Let's begin with the surface that our nanobody covered. The target was a DUF2141 domain-containing protein, and the site spread across several strands and their neighbouring loops, mixing charged, polar and hydrophobic side chains.

The target sequence: MQTVLTYLALLLTTWFLGAQNSVAVTITGFDSNNGNVKIGLYNSEDSFLKSPFKAATKPVVGEKVQITFTNIPEGVYAISVFHDEDADHIFDMYLGLLPAEDYGTSNNAFNPFGPPQWKNAVFEVGTGDVVQQEIRIR

The starting nanobody: QVQLVESGGGLVQPGGSLRLSCAASGFSFKSSDMTWVRQAPGKGPEWIAEIFTLGTVRRTDSTKGRFTISRDNAKNTLYLQMTSLKPEDTALYYCAKLDFFDNRPEYRGPGTQVTVSS

Structure prediction before any mutation:
């Protein structure tokens, strides 16, 4: 009786904890409240800054933006953020740009000699983690 | 393979309402910004609205608040609620997935025809 109740309690706890791997991102350093911030979560070097594993777009309101990616498998990840200030009412077919001065990465891995590098931006997500990343746009 | 399939169009009298649906598959719908576009006969495409991954919307002023975009990420479905329809709203309506980096439409559906006739 007690052994079964102990296993049931452990199973329920594991069930809830297993759904909770998360990456919580706080973004600061916006030079205006215009437009949106775009957040990409990448799960490999080959996809970094090319094809996000998960992505979000959030309007810039106030001095910081917060978002949580939930249900994240264990592994290694990197984050890019950029401020898309072209939030006018006109949607056209023109290209959006990633300006060199309006982006950030996980670990605040600024590279003064070129684009951000995967090796400096990576972080690990383990079982039961809520990983915190505070990213300043430069 | 990416698929977008619109439905809910048809013939409606002026002042009527329609709800368009866009069923999405083959990509991460919840990680994608989405849009509705219409194209009237003999005219270029006209953007109507977009909705971002977390539900914030932008709408064209030309519809004067009569159209509401929404999304259901659990059903991978995009919606356009249209009210107070006018003959000038007659067009092919289609949804599209926007590219993450440059906001251009990457994929679109075949569209659903809306005809508003007095």
């Amino acid at each position: 009786m007690q052994t079964v109740l102990t296993y049931l309690a452990l199973l329920l706890t594991t069930w809830f904890l297993g759904a909770q791997n998360s990456v919580a991102v706080t973004i600061t350093g916006f030079d205006s409240n215009n437009g949106n911030v775009k957040i990409g979560l990448y799960n490999s070097e080959d996809s970094f800054l090319k094809s996000p594993f998960k992505a979000a777009t959030k309007p810039v309101v106030g001095e910081k933006v917060q978002i949580t990616f939930t249900n994240i498998p264990e592994g290694v990840y990197a984050i890019s953020v950029f401020h898309d200030e072209d939030a006018d009412h006109i949607f056209d077919m023109y290209l959006g740009l990633l300006p060199a001065e309006d982006y950030g990465t996980s670990n605040n891995a600024f590279n003064p000699f070129g684009p951000p590098q995967w090796k400096n931006a990576v972080f690990e997500v383990g079982t039961g983690d809520v990983v915190q990343q505070e990213i300043r746009i430069r | 393979q990416v698929q977008l399939v619109e439905s809910g169009g048809g013939l409606v009298q002026p002042g009527g309402s329609l709800r368009l649906s866009c069923a999405a598959s083959g990509f991460s719908f919840k990680s994608s910004d989405m849009t509705w576009v219409r194209q009237a006969p003999g005219k270029g495409p006209e953007w109507i609205a977009e909705i971002f991954t977390l539900g914030t919307v932008r709408r064209t002023d030309s519809t004067k608040g009569r159209f509401t975009i929404s999304r259901d990420n659990a059903k991978n479905t995009l919606y356009l609620q249209m009210t107070s329809l006018k003959p000038e709203d007659t067009a092919l309506y289609y949804c599209a997935k926007l590219d993450f980096f440059d906001n251009r439409p990457e994929y679109r559906g075949p569209g659903t025809q809306v005809t508003v006739s007095s």

A script chose swaps one at a time, each made on the best design so far, which I'll call the template. Every structure and every effect on binding was computed, not measured. Residues are numbered sequentially along each chain, without an antibody numbering scheme.

## Round 1: Phe100→His

The first swap, Phe100→His in CDR3, was predicted to underperform the template. The phenylalanine had nestled against target Lys38, Ile39, Gly40, Pro52, Ala55 and Phe82, with its backbone hydrogen-bonded to Lys38. The variant could not be placed reliably, but a smaller, more polar ring probably suited that largely nonpolar patch less well.

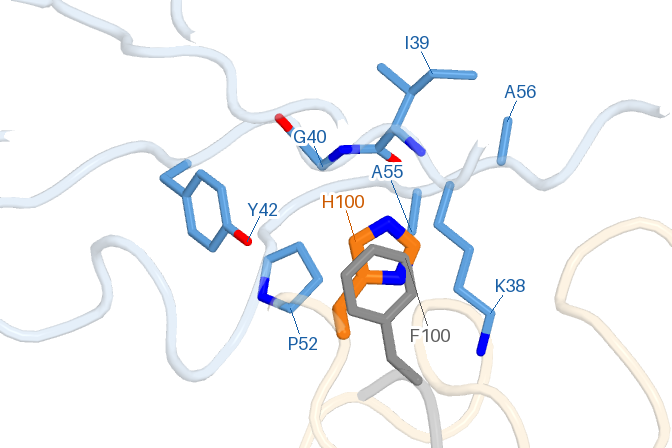
Phe100→His, with the old side chain in gray, the new one in orange, and target residues including Lys38, Ile39, Pro52 and Ala55 in blue. Each close-up shows one of several predicted models, with close polar atoms joined by dashes; the text counts only contacts that most of the models share.

## Round 2: Leu54→Ile

Leu54→Ile, in CDR2, came out worse than the template in the prediction. Leucine had rested against target Lys58, and no dependable arrangement emerged for isoleucine. The two are the same size, but isoleucine branches closer to the backbone, so shape may have been the problem.

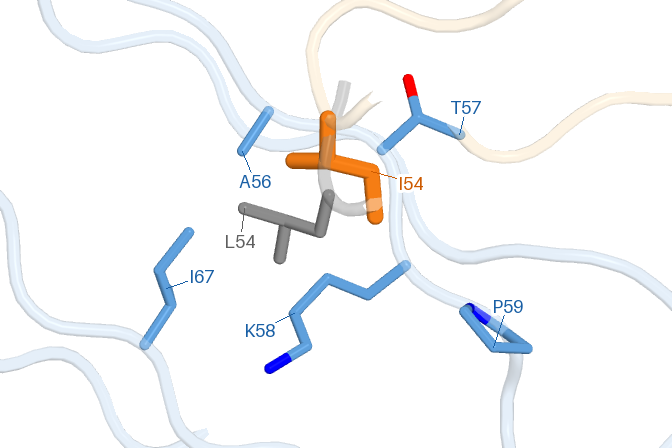
Leu54→Ile beside target Lys58, Pro59 and Ile67.

## Round 3: Arg58→Ala

With Arg58→Ala in CDR2, the nanobody was expected to rank below the template as a binder. Arginine had reached a target loop, hydrogen-bonding to the backbone of Ala87 and Asp88 and leaning on Ala87. The variant's placement was uncertain, but a methyl group has neither that reach nor those hydrogen-bond donors, which plausibly explained the drop.

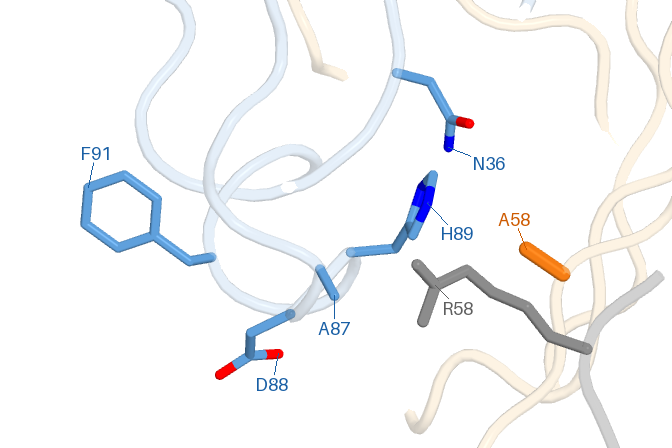
Arg58→Ala near target Ala87, Asp88 and His89.

## Round 4: Pro105→Gln

Back in CDR3, Pro105→Gln underperformed the template in the modelling. Proline had touched target Met93, while glutamine's contacts were left unresolved. Proline also restricts the backbone, so the swap may have cost both a nonpolar contact and some of the loop's stiffness.

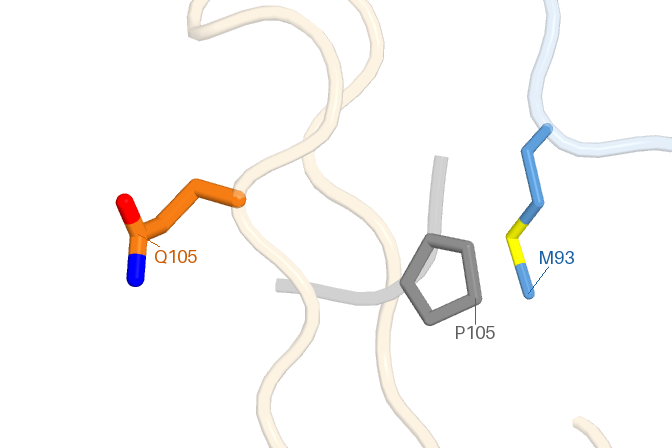
Pro105→Gln, overlaid on the template's pose, near target Met93.

## Round 5: Glu50→Val

The computed result for Glu50→Val, in CDR2, was worse than for the template. This glutamate had no lasting contact with the target, and the variant gave no trustworthy complex. The contacts therefore did not explain the result.

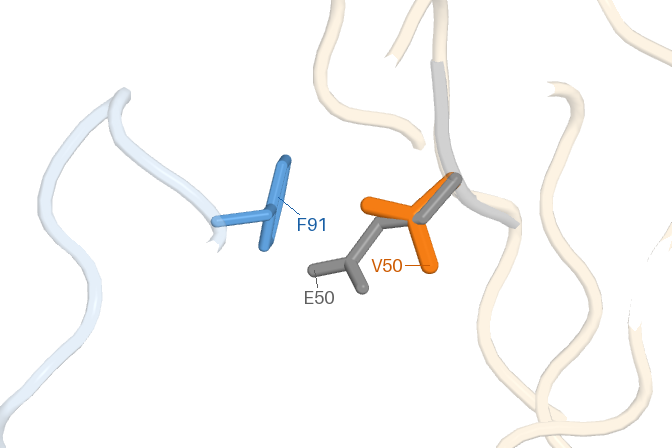
Glu50→Val, laid onto the template's pose, with target Phe91.

## Round 6: Ser31→Arg

With Ser31→Arg in CDR1, predicted binding fell below that of the template. Serine had sat against target Ala55 and hydrogen-bonded to its backbone. Where arginine would settle was unclear, but its bulk may have crowded that close approach, and its positive charge may have been unwelcome near target Lys54.

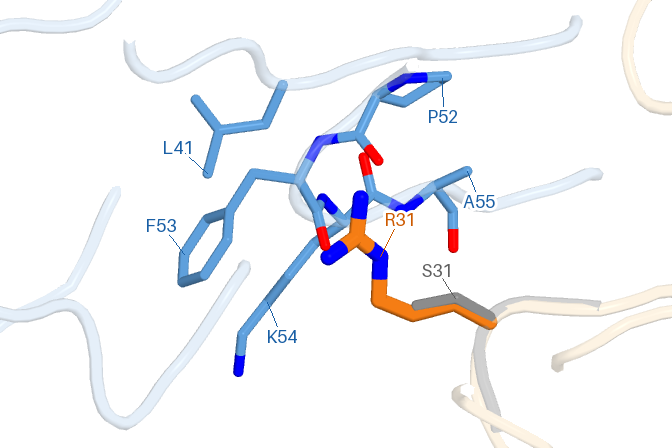
Ser31→Arg, superimposed on the template's pose, beside target Phe53, Lys54 and Ala55.

## Round 7: Phe101→Leu

Phe101→Leu, in CDR3, was modelled as underperforming the template. The ring had lain against target Leu49, Lys50 and Phe82. There was no reliable structure for the variant, but I would infer that leucine, although hydrophobic, could not replace a broad aromatic face.

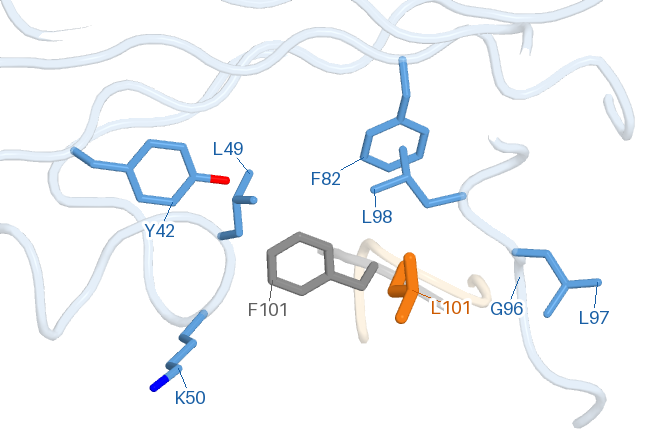
Phe101→Leu, placed on the template's pose, among target residues including Leu49, Lys50 and Phe82.

## Round 8: Thr53→Ala

For Thr53→Ala, in CDR2, the prediction was worse binding than the template's. Threonine had contacted target Ala56 and formed a hydrogen bond with the backbone of target Thr57. The variant's position remained in doubt, though losing both a hydroxyl and a methyl group could well have loosened the fit against that strand.

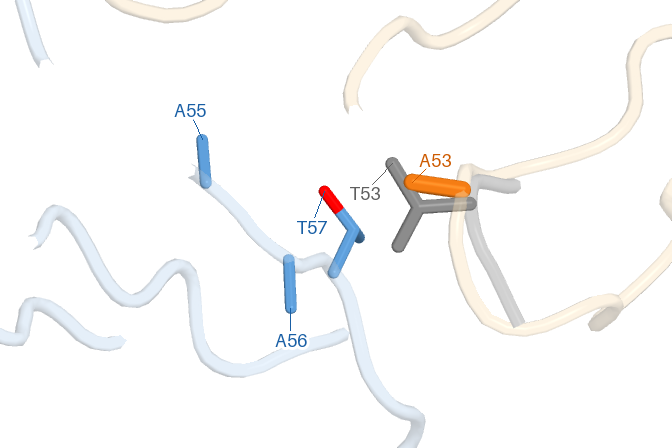
Thr53→Ala, overlaid on the template's pose, alongside target Ala55, Ala56 and Thr57.

## Round 9: Asp33→Glu

Carrying Asp33→Glu in CDR1, the nanobody ranked below the template in predicted binding. Aspartate had made a salt bridge with target Lys38 and a hydrogen bond with target Thr57. Glutamate yielded no convincing complex. Since the charge was unchanged, the extra methylene may have put the carboxylate out of line with those partners.

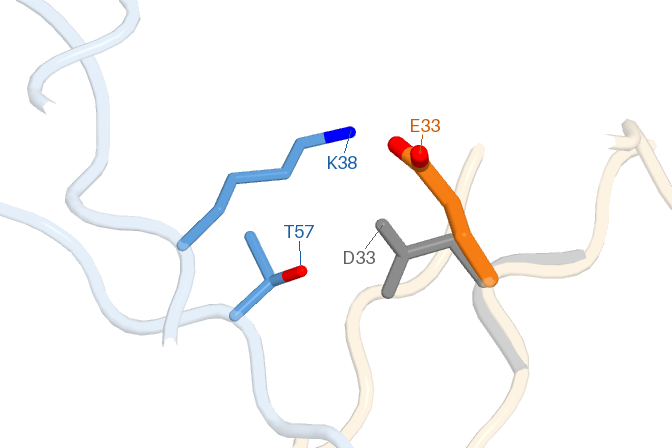
Asp33→Glu, laid onto the template's pose, with target Lys38 and Thr57.

## Round 10: Glu50→Phe

Glu50→Phe, in CDR2, was predicted to underperform the template, which was still the starting design. As with valine, there was no steady target contact to lose and no clear new structure to inspect. Both replacements were hydrophobic, so perhaps the glutamate played a polar role within the nanobody itself.

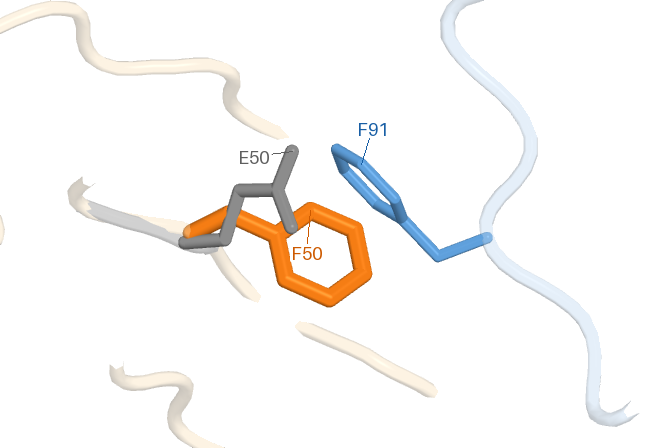
Glu50→Phe, superimposed on the template's pose, with target Phe91.

## Round 11: Lys30→Glu

Lys30→Glu, in CDR1, was computed to be far better than the template. The binder's lysine had stood close to target Lys54, positive against positive, whereas glutamate formed a salt bridge with it. Turning a repulsion into an attraction probably accounted for the large gain, even though binder Arg58 stopped leaning on target Ala87. This variant became the template.

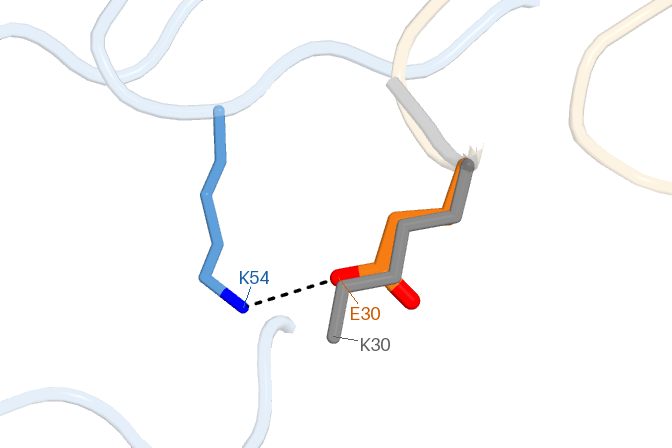
Lys30→Glu next to target Lys54.

## Round 12: Phe52→Tyr

With Phe52→Tyr in CDR2, the nanobody was expected to rank above the template. Tyrosine kept the ring's contacts with target Asn36 and Thr57 and added a hydrogen bond to Asn36. Binder Asp33 also settled against Thr57. The hydroxyl seemed to satisfy a polar neighbour at no cost in packing, and Tyr52 joined Glu30 in the template.

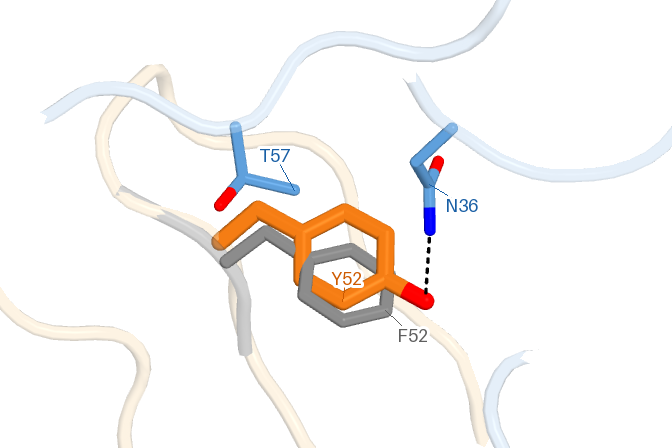
Phe52→Tyr beside target Asn36 and Thr57.

## Round 13: Ser31→Asp

Ser31→Asp, in CDR1, roughly matched the template in predicted binding. Serine by now touched both target Lys54 and Ala55. Aspartate kept the Lys54 contact and the hydrogen bond to the Ala55 backbone, and gained a salt bridge with Lys54, but lost the packing against Ala55. Gain and loss may have cancelled, especially as binder Glu30 already paired with that lysine. Serine stayed.

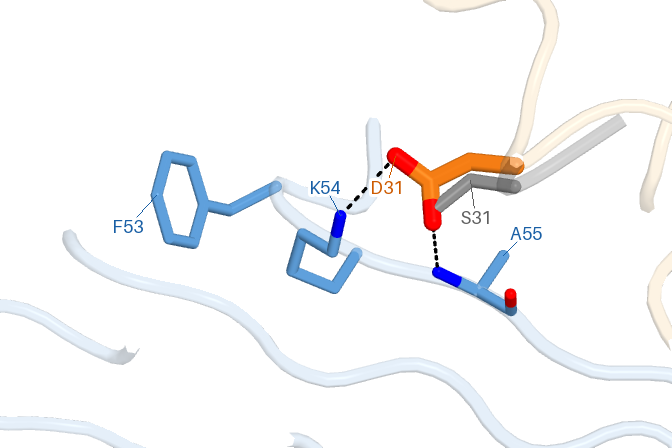
Ser31→Asp alongside target Phe53, Lys54 and Ala55.

## Round 14: Phe101→Tyr

Phe101→Tyr, in CDR3, was modelled as about equivalent to the template. The ring still lay against target Lys50 and Phe82, though no longer against Leu49, and new hydrogen bonds reached target Tyr42 and the backbone of Leu49 and Lys50. Those bonds may only have repaid the cost of taking a hydroxyl out of water. The template kept phenylalanine.

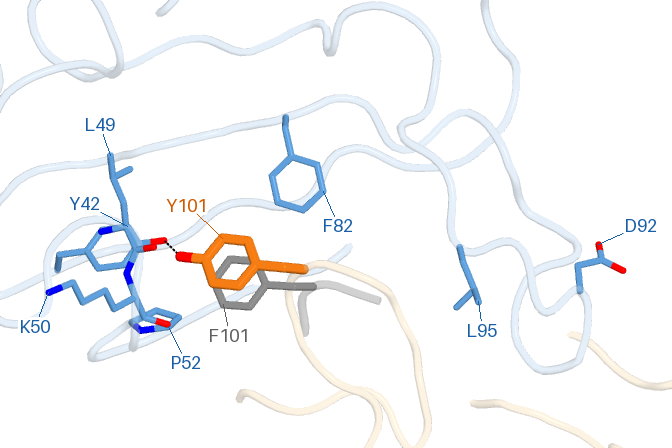
Phe101→Tyr among target residues including Tyr42, Leu49, Lys50 and Phe82.

## Round 15: Tyr52→Ser

With Tyr52→Ser in CDR2, predicted binding dropped far below the template's. Serine still touched target Thr57 but lost both the packing and the hydrogen bond with target Asn36. A hydroxyl alone was apparently not enough without the ring to cover the surface and carry it within reach. Tyrosine remained.

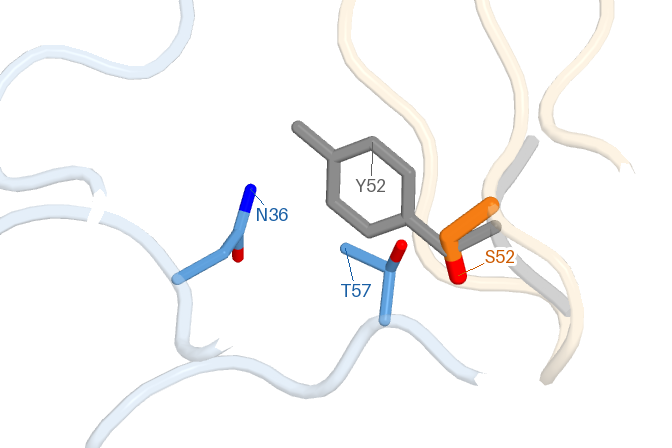
Tyr52→Ser with target Asn36 and Thr57.

## Round 16: Phe101→Leu

Phe101→Leu in CDR3, now tried alongside Glu30 and Tyr52, was again predicted to underperform the template. This time its contacts could be read. Where phenylalanine had pressed against target Leu49, Lys50 and Phe82, leucine only grazed those residues and target Leu98. That supported the idea that this spot favored a full aromatic ring, and the swap was dropped.

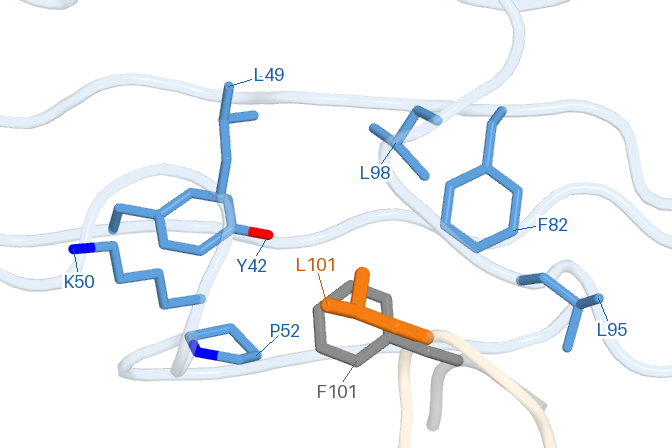
Phe101→Leu near target Leu49, Lys50, Phe82 and Leu98.

## Round 17: Thr56→Asp

Thr56→Asp, in CDR2, came out better than the template in the prediction. Aspartate preserved threonine's contact with target Pro59 and added a salt bridge to target Lys58. Nearby, binder Leu54 traded its contact with Lys58 for one with target Ile67, and binder Tyr52 gained a contact with Pro59. The charge pair probably helped, perhaps together with this repacking. Asp56 was carried forward.

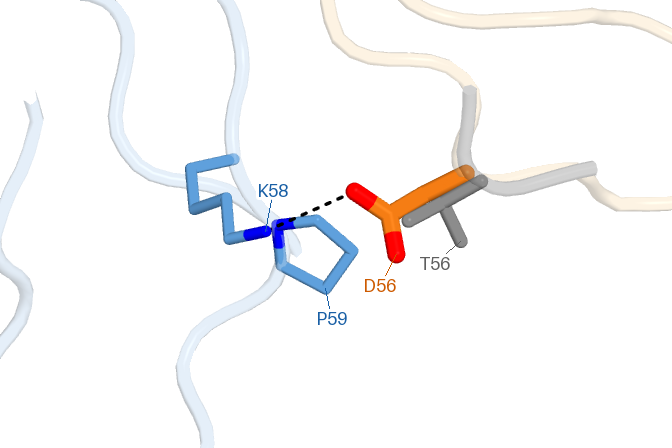
Thr56→Asp beside target Lys58 and Pro59.

## Round 18: Leu98→Gly

With Leu98→Gly in its CDR3, the nanobody was expected to rank below the template. Neither residue made a steady contact with the target, yet binder Asn103 lost its hydrogen bonds to target Lys38 and Asp84, and binder Pro105 came away from target Phe91. The leucine may have braced the loop in a way that flexible glycine could not. It stayed in the template.

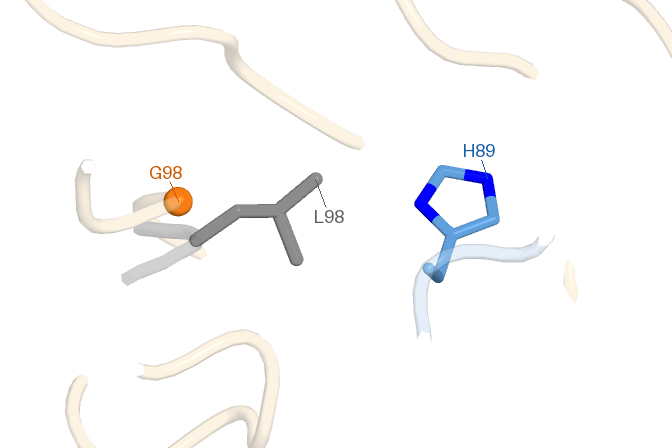
The binder's Leu98→Gly swap, with target His89.

## What the predictions favored

The best design overall combined Lys30→Glu, Phe52→Tyr and Thr56→Asp. It was predicted to bind far better than the start, and its interface was modelled with confidence.

Its sequence: QVQLVESGGGLVQPGGSLRLSCAASGFSFESSDMTWVRQAPGKGPEWIAEIYTLGDVRRTDSTKGRFTISRDNAKNTLYLQMTSLKPEDTALYYCAKLDFFDNRPEYRGPGTQVTVSS

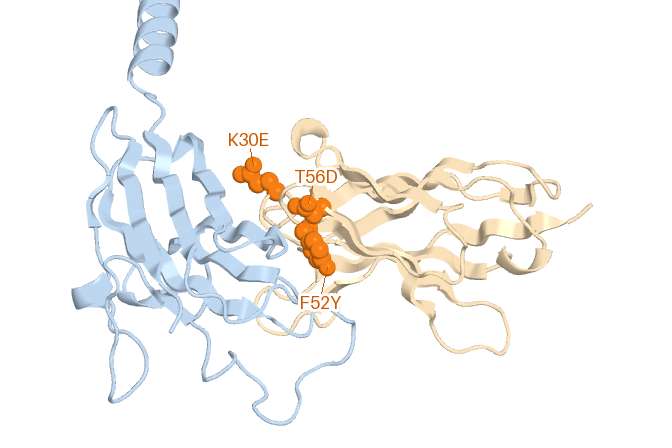
The whole final complex, with the target in pale blue, the binder in pale orange, and binder Glu30, Tyr52 and Asp56 as orange spheres.

So what did this target want from a binder? First, the predictions favored acidic side chains facing its lysines: binder Glu30 with target Lys54, Asp33 with Lys38, and Asp56 with Lys58. Placement seemed to matter, since a longer acid at binder position 33 did worse and an extra acid at 31 brought no clear gain.

Second, they favored aromatic rings. Binder position 52 did best with tyrosine, which both covered and hydrogen-bonded to target Asn36. Position 100 preferred phenylalanine to histidine on its largely nonpolar patch, and position 101 accepted either phenylalanine or tyrosine.

Third, they favored keeping binder Ser31, Thr53 and Arg58, which hydrogen-bonded to the target's backbone, along with Leu54 for packing and Glu50, Leu98 and Pro105, which may have supported the loops. Binder Trp47 and Asn103 also contacted the target but were never varied.

As for what to avoid, the predictions argued against positive charge near target Lys54, against giving up the rings at binder positions 52 and 101, and against treating a residue as expendable just because it did not touch the target.